# Reshaping a minibinder for a Pseudomonas DUF4123 protein

The starting design is a 76-residue minibinder with three strands and two helices. It sits against a DUF4123 domain-containing protein from Pseudomonas, whose sequence here may represent a single domain.

Target sequence: MLLEAAPGSHLHRAWSQGDAGLEHAVWLATDLPSDRLFNSLQRRLRILSPDGREFWLRLADARPLHMAWQAQCQWPQGFWYGITEVWLPTPNGPLPAWSNSAPELDCTAAIQGLNAQITLDWSLLEALAHDKDSTQEIAV

Starting binder: SSTRIVALAEIRLKGKEAKRFSKGPSDIWANALLVEEDGRWKIDGVGVFSSPDDDIDEEKLREEVIKILKEILSSS

Backbone model:
Amino acid sequence: MLLEAAPGSHLHRAWSQGDAGLEHAVWLATDLPSDRLFNSLQRRLRILSPDGREFWLRLADARPLHMAWQAQCQWPQGFWYGITEVWLPTPNGPLPAWSNSAPELDCTAAIQGLNAQITLDWSLLEALAHDKDSTQEIAV
Amino acid sequence: SSTRIVALAEIRLKGKEAKRFSKGPSDIWANALLVEEDGRWKIDGVGVFSSPDDDIDEEKLREEVIKILKEILSSS
């Protein structure tokens, strides 16, 4: 069942009031314990372009995700491991941006640690980079 | 237990505040997971992200981020 942030709910009020730390927060529906969810999200902080360059992906910032949603971008299968819904804040209420029908799939391997394991296509990378604070190329 | 919604939030430390935890010139980003429980938001995890700086005192930074978030959440 999809959980909604109806008008008047605690979630909707906190988001609408612009509480610090929640203004651009990304809302996730999950059954994972928080320590497992956090560890999985950390494996997504470093990603690759198709030509092999590494980028930092700031998943905790909804602004570049809005750009990806507006461009109708798709995430690689297994990117949203443990997550069934991704919601983004808007002035008109929460936006159900992406649903994941296969939350059991994980496109990463824990043995690789925090090394970049996920290649994002150019259309997604370009949409995310439209907000120039959202991704940064790692110089190594 | 049940399906829940969590907020993935970012705290950015700039300038003087970042210098308390790192010698590097860069701002510091931390990520926090907030969960709603009994009508209240609770801090469920904090991670550190700082691209070029290998000498961040991560545990001290995590403690400070938790303190900041508790002050914010306790006002609601």
């Amino acid at each position: 069942m999809l959980l909604e942030a109806a008008p008047g709910s605690h979630l909707h009020r906190a988001w609408s009031q612009g509480d610090a730390g929640l203004e651009h927060a990304v809302w996730l529906a999950t059954d994972l314990p928080s320590d497992r969810l956090f560890n999985s999200l950390q494996r997504r902080l470093r990603i690759l372009s198709p030509d092999g360059r590494e980028f930092w992906l700031r998943l905790a910032d909804a602004r570049p995700l809005h750009m990806a949603w507006q461009a109708q971008c798709q995430w690689p299968q297994g990117f949203w491991y443990g997550i069934t819904e991704v919601w983004l804040p808007t002035p008109n209420g929460p936006l159900p941006a992406w649903s994941n029908s296969a939350p059991e799939l994980d496109c990463t391997a824990a043995i690789q640690g925090l090394n970049a394991q996920i290649t994002l296509d150019w259309s997604l990378l370009e949409a995310l980079a439209h907000d120039k604070d959202s991704t940064q190329e790692i110089a190594v | 237990s049940s399906t829940r919604i969590v907020a993935l939030a970012e705290i950015r430390l700039k300038g003087k505040e970042a210098k308390r935890f790192s010698k590097g010139p860069s701002d510091i980003w931390a990520n926090a997971l907030l969960v709603e429980e009994d009508g209240r938001w609770k801090i469920d995890g904090v991670g550190v992200f700082s691209s070029p700086d290998d000498d961040i005192d991560e545990e001290k930074l995590r403690e400070e981020v938790i303190k900041i978030l508790k002050e914010i959440l306790s006002s609601s």

Every structure and binding effect described here is calculated, not measured.

The binder's first strand pairs with a target strand, with backbone hydrogen bonds joining binder R4, V6 and L8 to target T30, L28 and V26. Farther along, binder E10 forms a salt bridge with target R58. From the other strands, binder L33 rests against target S34, L37 and F38, while binder F49 meets target L45 and W56.

Each candidate is compared with the reference, the best design so far. All substitutions are in the binder.

## S51I

S51I is predicted to be tolerated, with no clear gain. The loop serine has no consistent partner, whereas isoleucine reaches target W56, and binder L8 picks up target L28. The added nonpolar contact is not enough to displace the starting design as the reference.

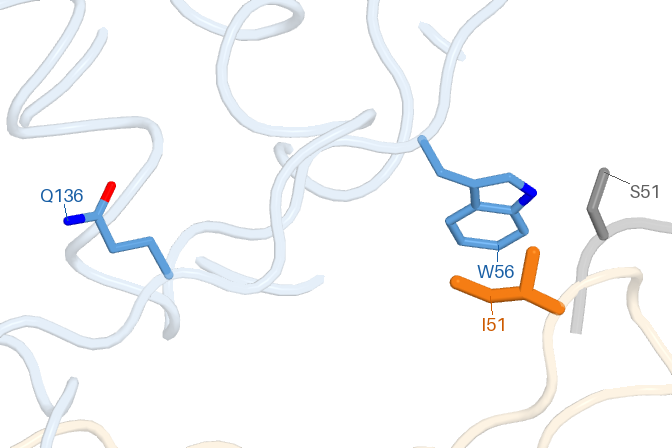
S51I near target W56 and Q136, with the old side chain in gray, the new one in orange and target residues in blue. These views use one predicted model apiece and draw its polar contacts as dashes; some don't hold up in repeat predictions, and the text doesn't count them.

## T3R

The calculation disfavors T3R. In the binder's opening loop, threonine touches target L3 and hydrogen-bonds to target D31. Arginine gives these up to lie against target T84, which suggests that the short, hydroxyl-bearing side chain fits better beside D31.

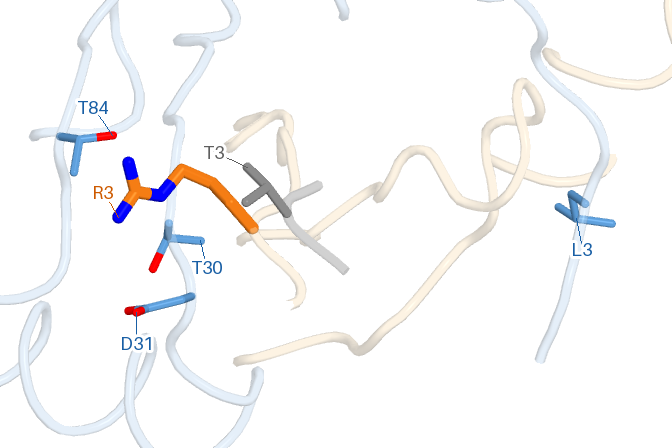
T3R with target L3, T30, D31 and T84.

## V6R

V6R is predicted to be damaging. Valine sits within the paired first strand, bonding to the backbone of target L28 and nestling against L28 and T30. With arginine, the binder cannot be placed reliably. A long, charged side chain is plausibly a poor substitute for a compact one that favors strands.

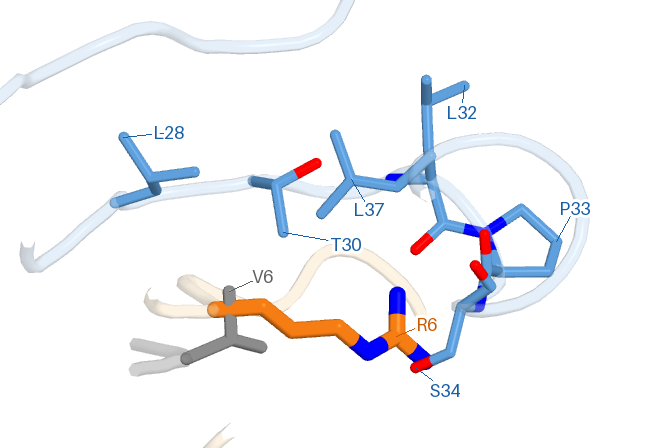
V6R laid onto the earlier design's pose, with target L28, T30, L32, P33, S34 and L37.

## F49R and I66T

Together, F49R and I66T are predicted to be harmless. On the third strand, arginine keeps phenylalanine's contact with target W56 but loses L45, while position 66 in the second helix stays off the interface. A new hydrogen bond from binder N31 to target Q42 may offset the loss. The reference is unchanged.

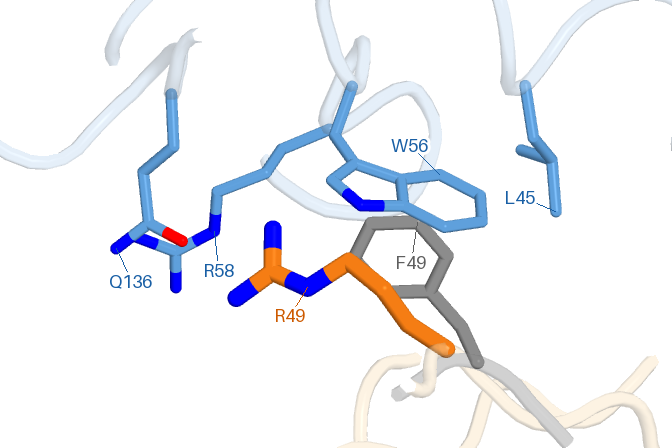
F49R with target L45, W56, R58 and Q136.

## D44S

The predicted effect of D44S is positive, and this candidate becomes the reference. The third-strand aspartate hydrogen-bonds to target S34, whereas serine only grazes target L2, S34 and D35. Binder N31 also gains its bond to target Q42. One possible reason for the improvement is that a negative charge has been removed from the neighborhood of the acidic D35.

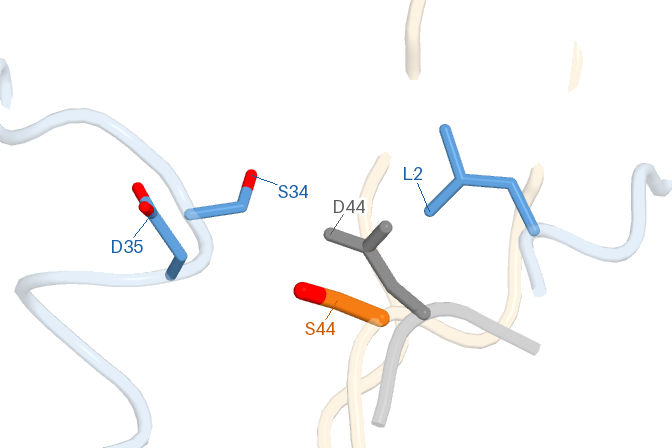
D44S with target L2, S34 and D35.

## V46A

V46A is predicted to be harmful. The third-strand valine makes only glancing contact with target F38, but alanine loses even that, and the bond from binder N31 to target Q42 disappears. Valine's greater bulk and preference for strands may help hold this part of the binder in shape.

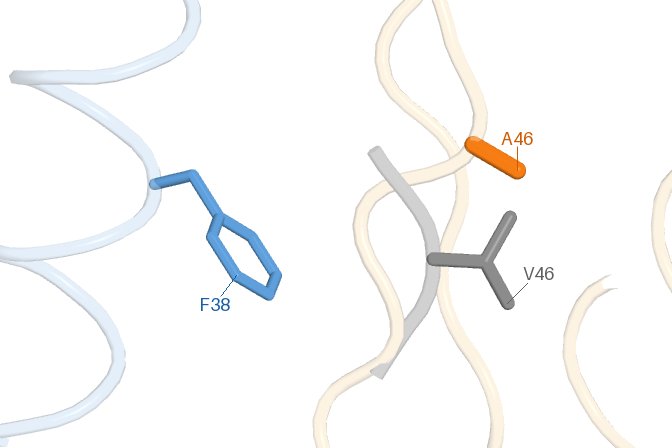
V46A beside target F38.

## E10V and L33K

The pair E10V and L33K is strongly disfavored by the calculation. In the reference, first-strand E10 forms the salt bridge with target R58, and second-strand L33 covers target L37 and F38. The candidate has no dependable modelled placement. Losing a charge pair or pushing lysine against a hydrophobic patch could each be costly, but their effects cannot be separated.

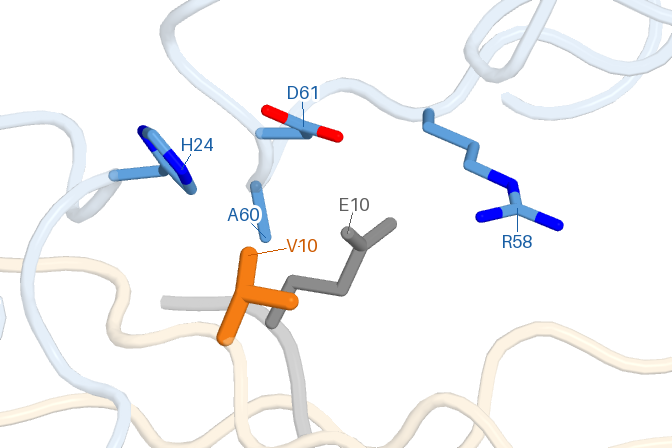
E10V with target H24, R58, A60 and D61.

## G45D

For G45D, the predicted effect is neutral, so the reference stands. Aspartate turns the third-strand glycine's faint contact with target F38 into a fuller one. The binder shifts, bringing its I5 against target L3 and its L33 against target S34. Those gains may be cancelled as binder R12 approaches the similarly charged target R58 and binder N31 loses its bond to target Q42.

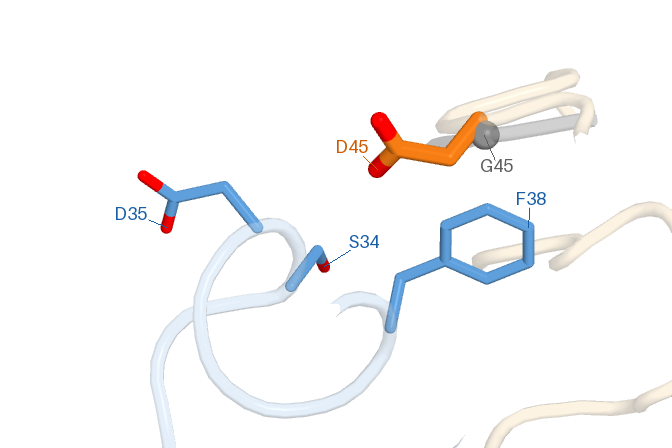
G45D with target S34, D35 and F38.

## L8T and W41E

L8T with W41E is predicted to be tolerated, though neither is carried forward. On the first strand, threonine preserves the backbone bond to target V26 and the contact with A60, but lets go of L41 and L59. On the third, glutamate touches target H10 in place of tryptophan's contacts with A5, L11, H12 and W15. The binder repositions and its E10 gains a backbone bond to target A60, perhaps compensating for the lost hydrophobic contact.

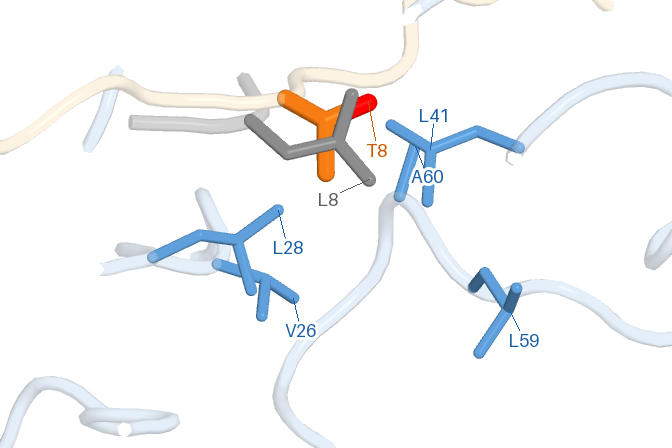
L8T with target V26, L28, L41, L59 and A60.

## F49Y

F49Y is predicted to be advantageous and joins D44S in the reference. Tyrosine retains the ring's contacts with target L45 and W56 and also reaches R58. As the binder shifts, its R12 forms a salt bridge with target D133 and its I72 meets target G21. An aromatic ring with a polar tip seems well suited to this hydrophobic patch with polar neighbors.

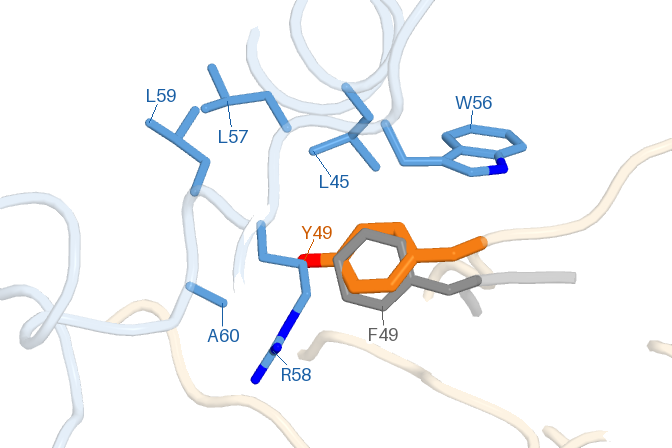
F49Y with target L45, W56, L57, R58, L59 and A60.

## S1H and E36Q

The calculation neither favors nor disfavors S1H with E36Q, and the reference stays. At the binder's tip, serine hydrogen-bonds to the backbone of target D31, and histidine bonds to that same residue. On the second strand, position 36 trades contact with target L3 for a light brush against H10. Both look like minor rearrangements at the edge of the interface.

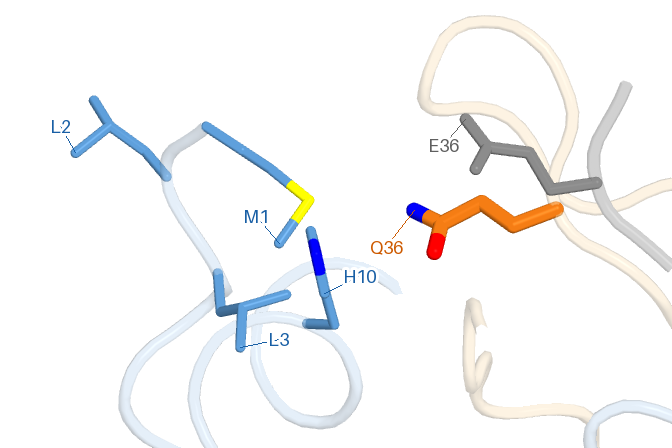
E36Q with target M1, L2, L3 and H10.

## V46L and P52K

V46L and P52K together are predicted to be helpful, and both enter the reference. Their own contacts do not explain why: leucine skims target F38 just as valine does, and loop position 52 has no regular partner before or after.

The benefit may come from a shift in how the binder sits. Its E10 gains a backbone bond to target A60, and its W29 meets target W56. Against that, binder R12 leaves target D133 for the vicinity of the positive R58, and binder N31 loses its bond to target Q42. Neither substitution can be credited alone.

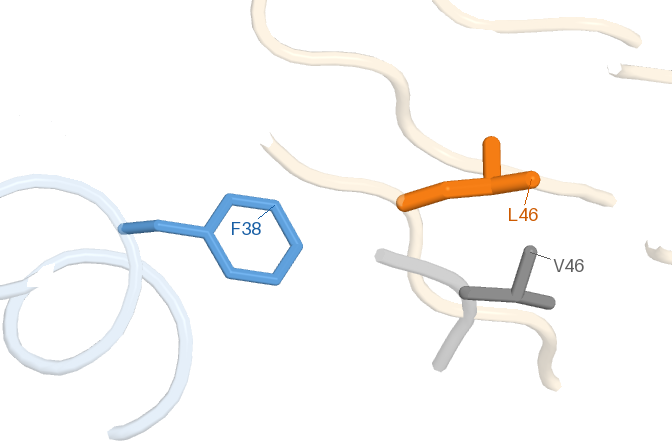
V46L beside target F38.

## I11K and S76R

The predicted effect of I11K with S76R is strongly negative. First-strand position 11 has no lasting target contact in either form, while the new terminal arginine reaches target Q17. The binder moves, and although its N31 regains the bond to target Q42, it loses the E10 backbone bond and N31 contact with target A60, along with Y49's close fit against Q42. Lysine may unsettle the binder's own fold, though the pair leaves the cause open.

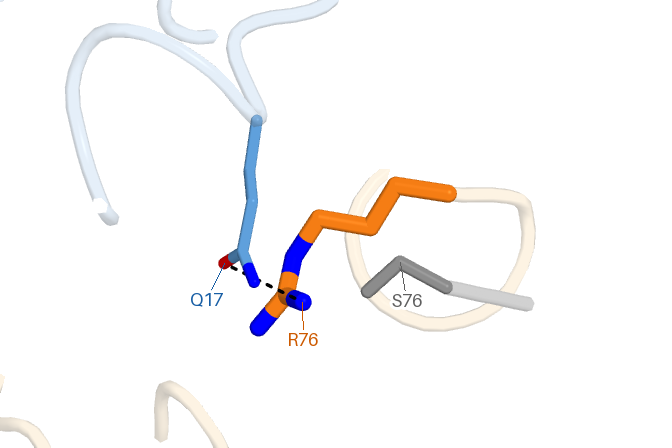
S76R near target Q17, with the old binder laid onto the new pose.

## A9T and L34K

Combining A9T and L34K is predicted to be very damaging. First-strand alanine lightly touches target L22, A25 and A60, whereas threonine settles against A25. On the second strand, lysine loses leucine's marginal contact with target L22.

In the shifted pose, binder I5 gains target W87, but binder R4 no longer rests on target T30, binder W29 leaves target W56, and the backbone bond to target A60 breaks. Added bulk at 9 or charge at 34 may keep the sheet from seating properly.

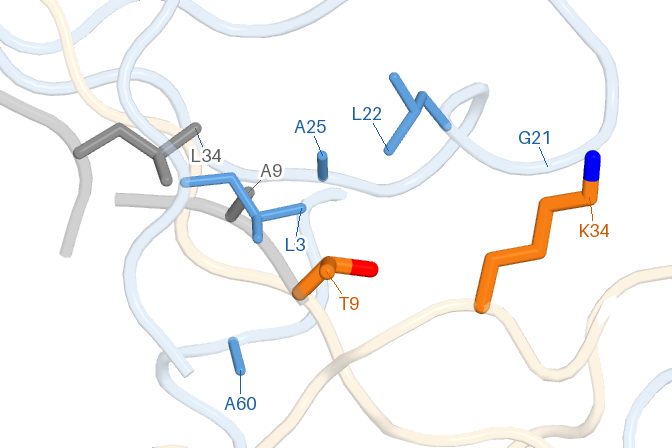
A9T and L34K with target L3, G21, L22, A25 and A60.

## E17S and V65I

E17S with V65I is disfavored by the calculation. These positions lie in the first and second helices, and neither engages the target consistently before or after. The contacts offer no explanation, though an effect on the binder's own structure is possible.

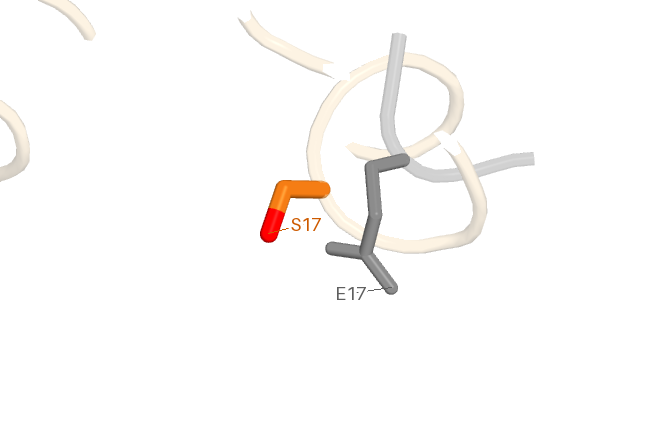
E17S with the old binder laid onto the new pose and no target residue close enough to draw.

## Y49W

Y49W is predicted to be highly harmful. In the current reference, tyrosine hydrogen-bonds to target Q42 and fits among Q42, L45, W56 and L114. Tryptophan keeps only L45 and W56, and binder E10 loses its backbone bond to target A60. The broader, rigid ring lacks tyrosine's hydroxyl and may be hard to accommodate, whereas the flexible arginine tolerated earlier could bend to fit.

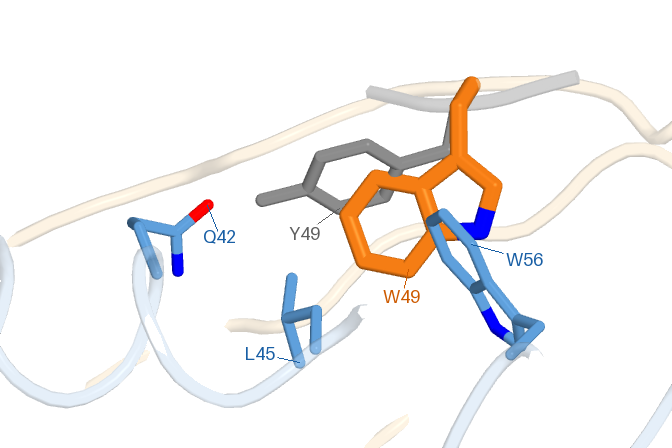
Y49W with target Q42, L45 and W56, the old binder laid onto the new pose.

## G45Y and V65M

G45Y and V65M are predicted to be harmless as a pair, and are not kept. Tyrosine spreads across target S34, D35 and F38, where glycine only skims F38, and helix position 65 remains off the interface. Binder Y49 loses its close fit against target Q42. As with aspartate, more contact from position 45 brings no evident net benefit.

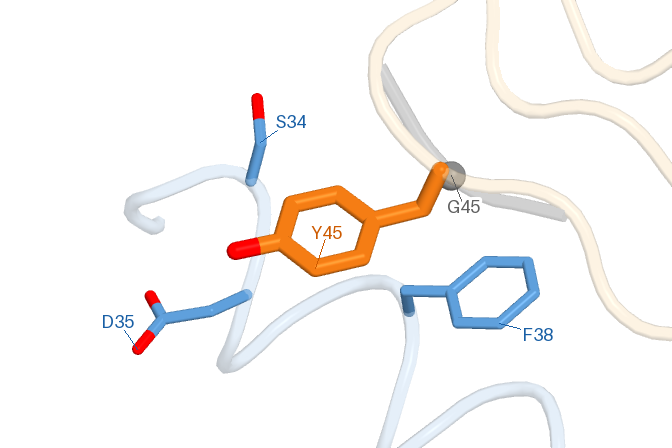
G45Y with target S34, D35 and F38, the old binder laid onto the new pose.

## The final design

The best design carries D44S, V46L, F49Y and P52K, and the calculation strongly favors it over the start.

Final binder: SSTRIVALAEIRLKGKEAKRFSKGPSDIWANALLVEEDGRWKISGLGVYSSKDDDIDEEKLREEVIKILKEILSSS

Its interface is modelled with confidence. The original strand pairing survives, now joined by the backbone bond from binder E10 to target A60 and by hydrogen bonds from binder Y49 to target Q42 and binder D27 to target Q136.

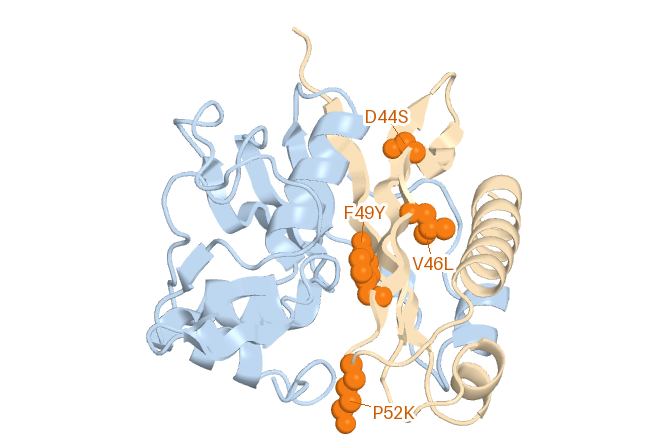
The whole final complex, with the target in pale blue, the binder in pale orange and side chains that differ from the start as orange spheres.

## What this target wants from a binder

The predictions favor a strand that pairs with target V26, L28 and T30 through binder positions 8, 6 and 4, with compact valine at 6 and threonine at 3 in the preceding loop. Binder E10 extends this attachment to target R58 and A60. Its backbone bond to A60 is lost in several strongly disfavored candidates, although gaining it does not guarantee an improvement.

Across the rest of the binder's sheet, the favored design places hydrophobic L33 against target L37 and F38, and tyrosine at 49 among target Q42, L45 and W56. Small, neutral serine is preferred to aspartate at 44. Position 46 appears to need more nonpolar bulk than alanine offers, with leucine favored in combination with K52. Extra contact at 45 or 51 earns little.

The predictions argue against arginine at binder positions 3 and 6, and tryptophan at 49. They also counsel caution over replacing hydrophobic strand residues with lysine: the candidates doing so at 11, 33 or 34 are all strongly disfavored, though each carries a second substitution that may share the blame.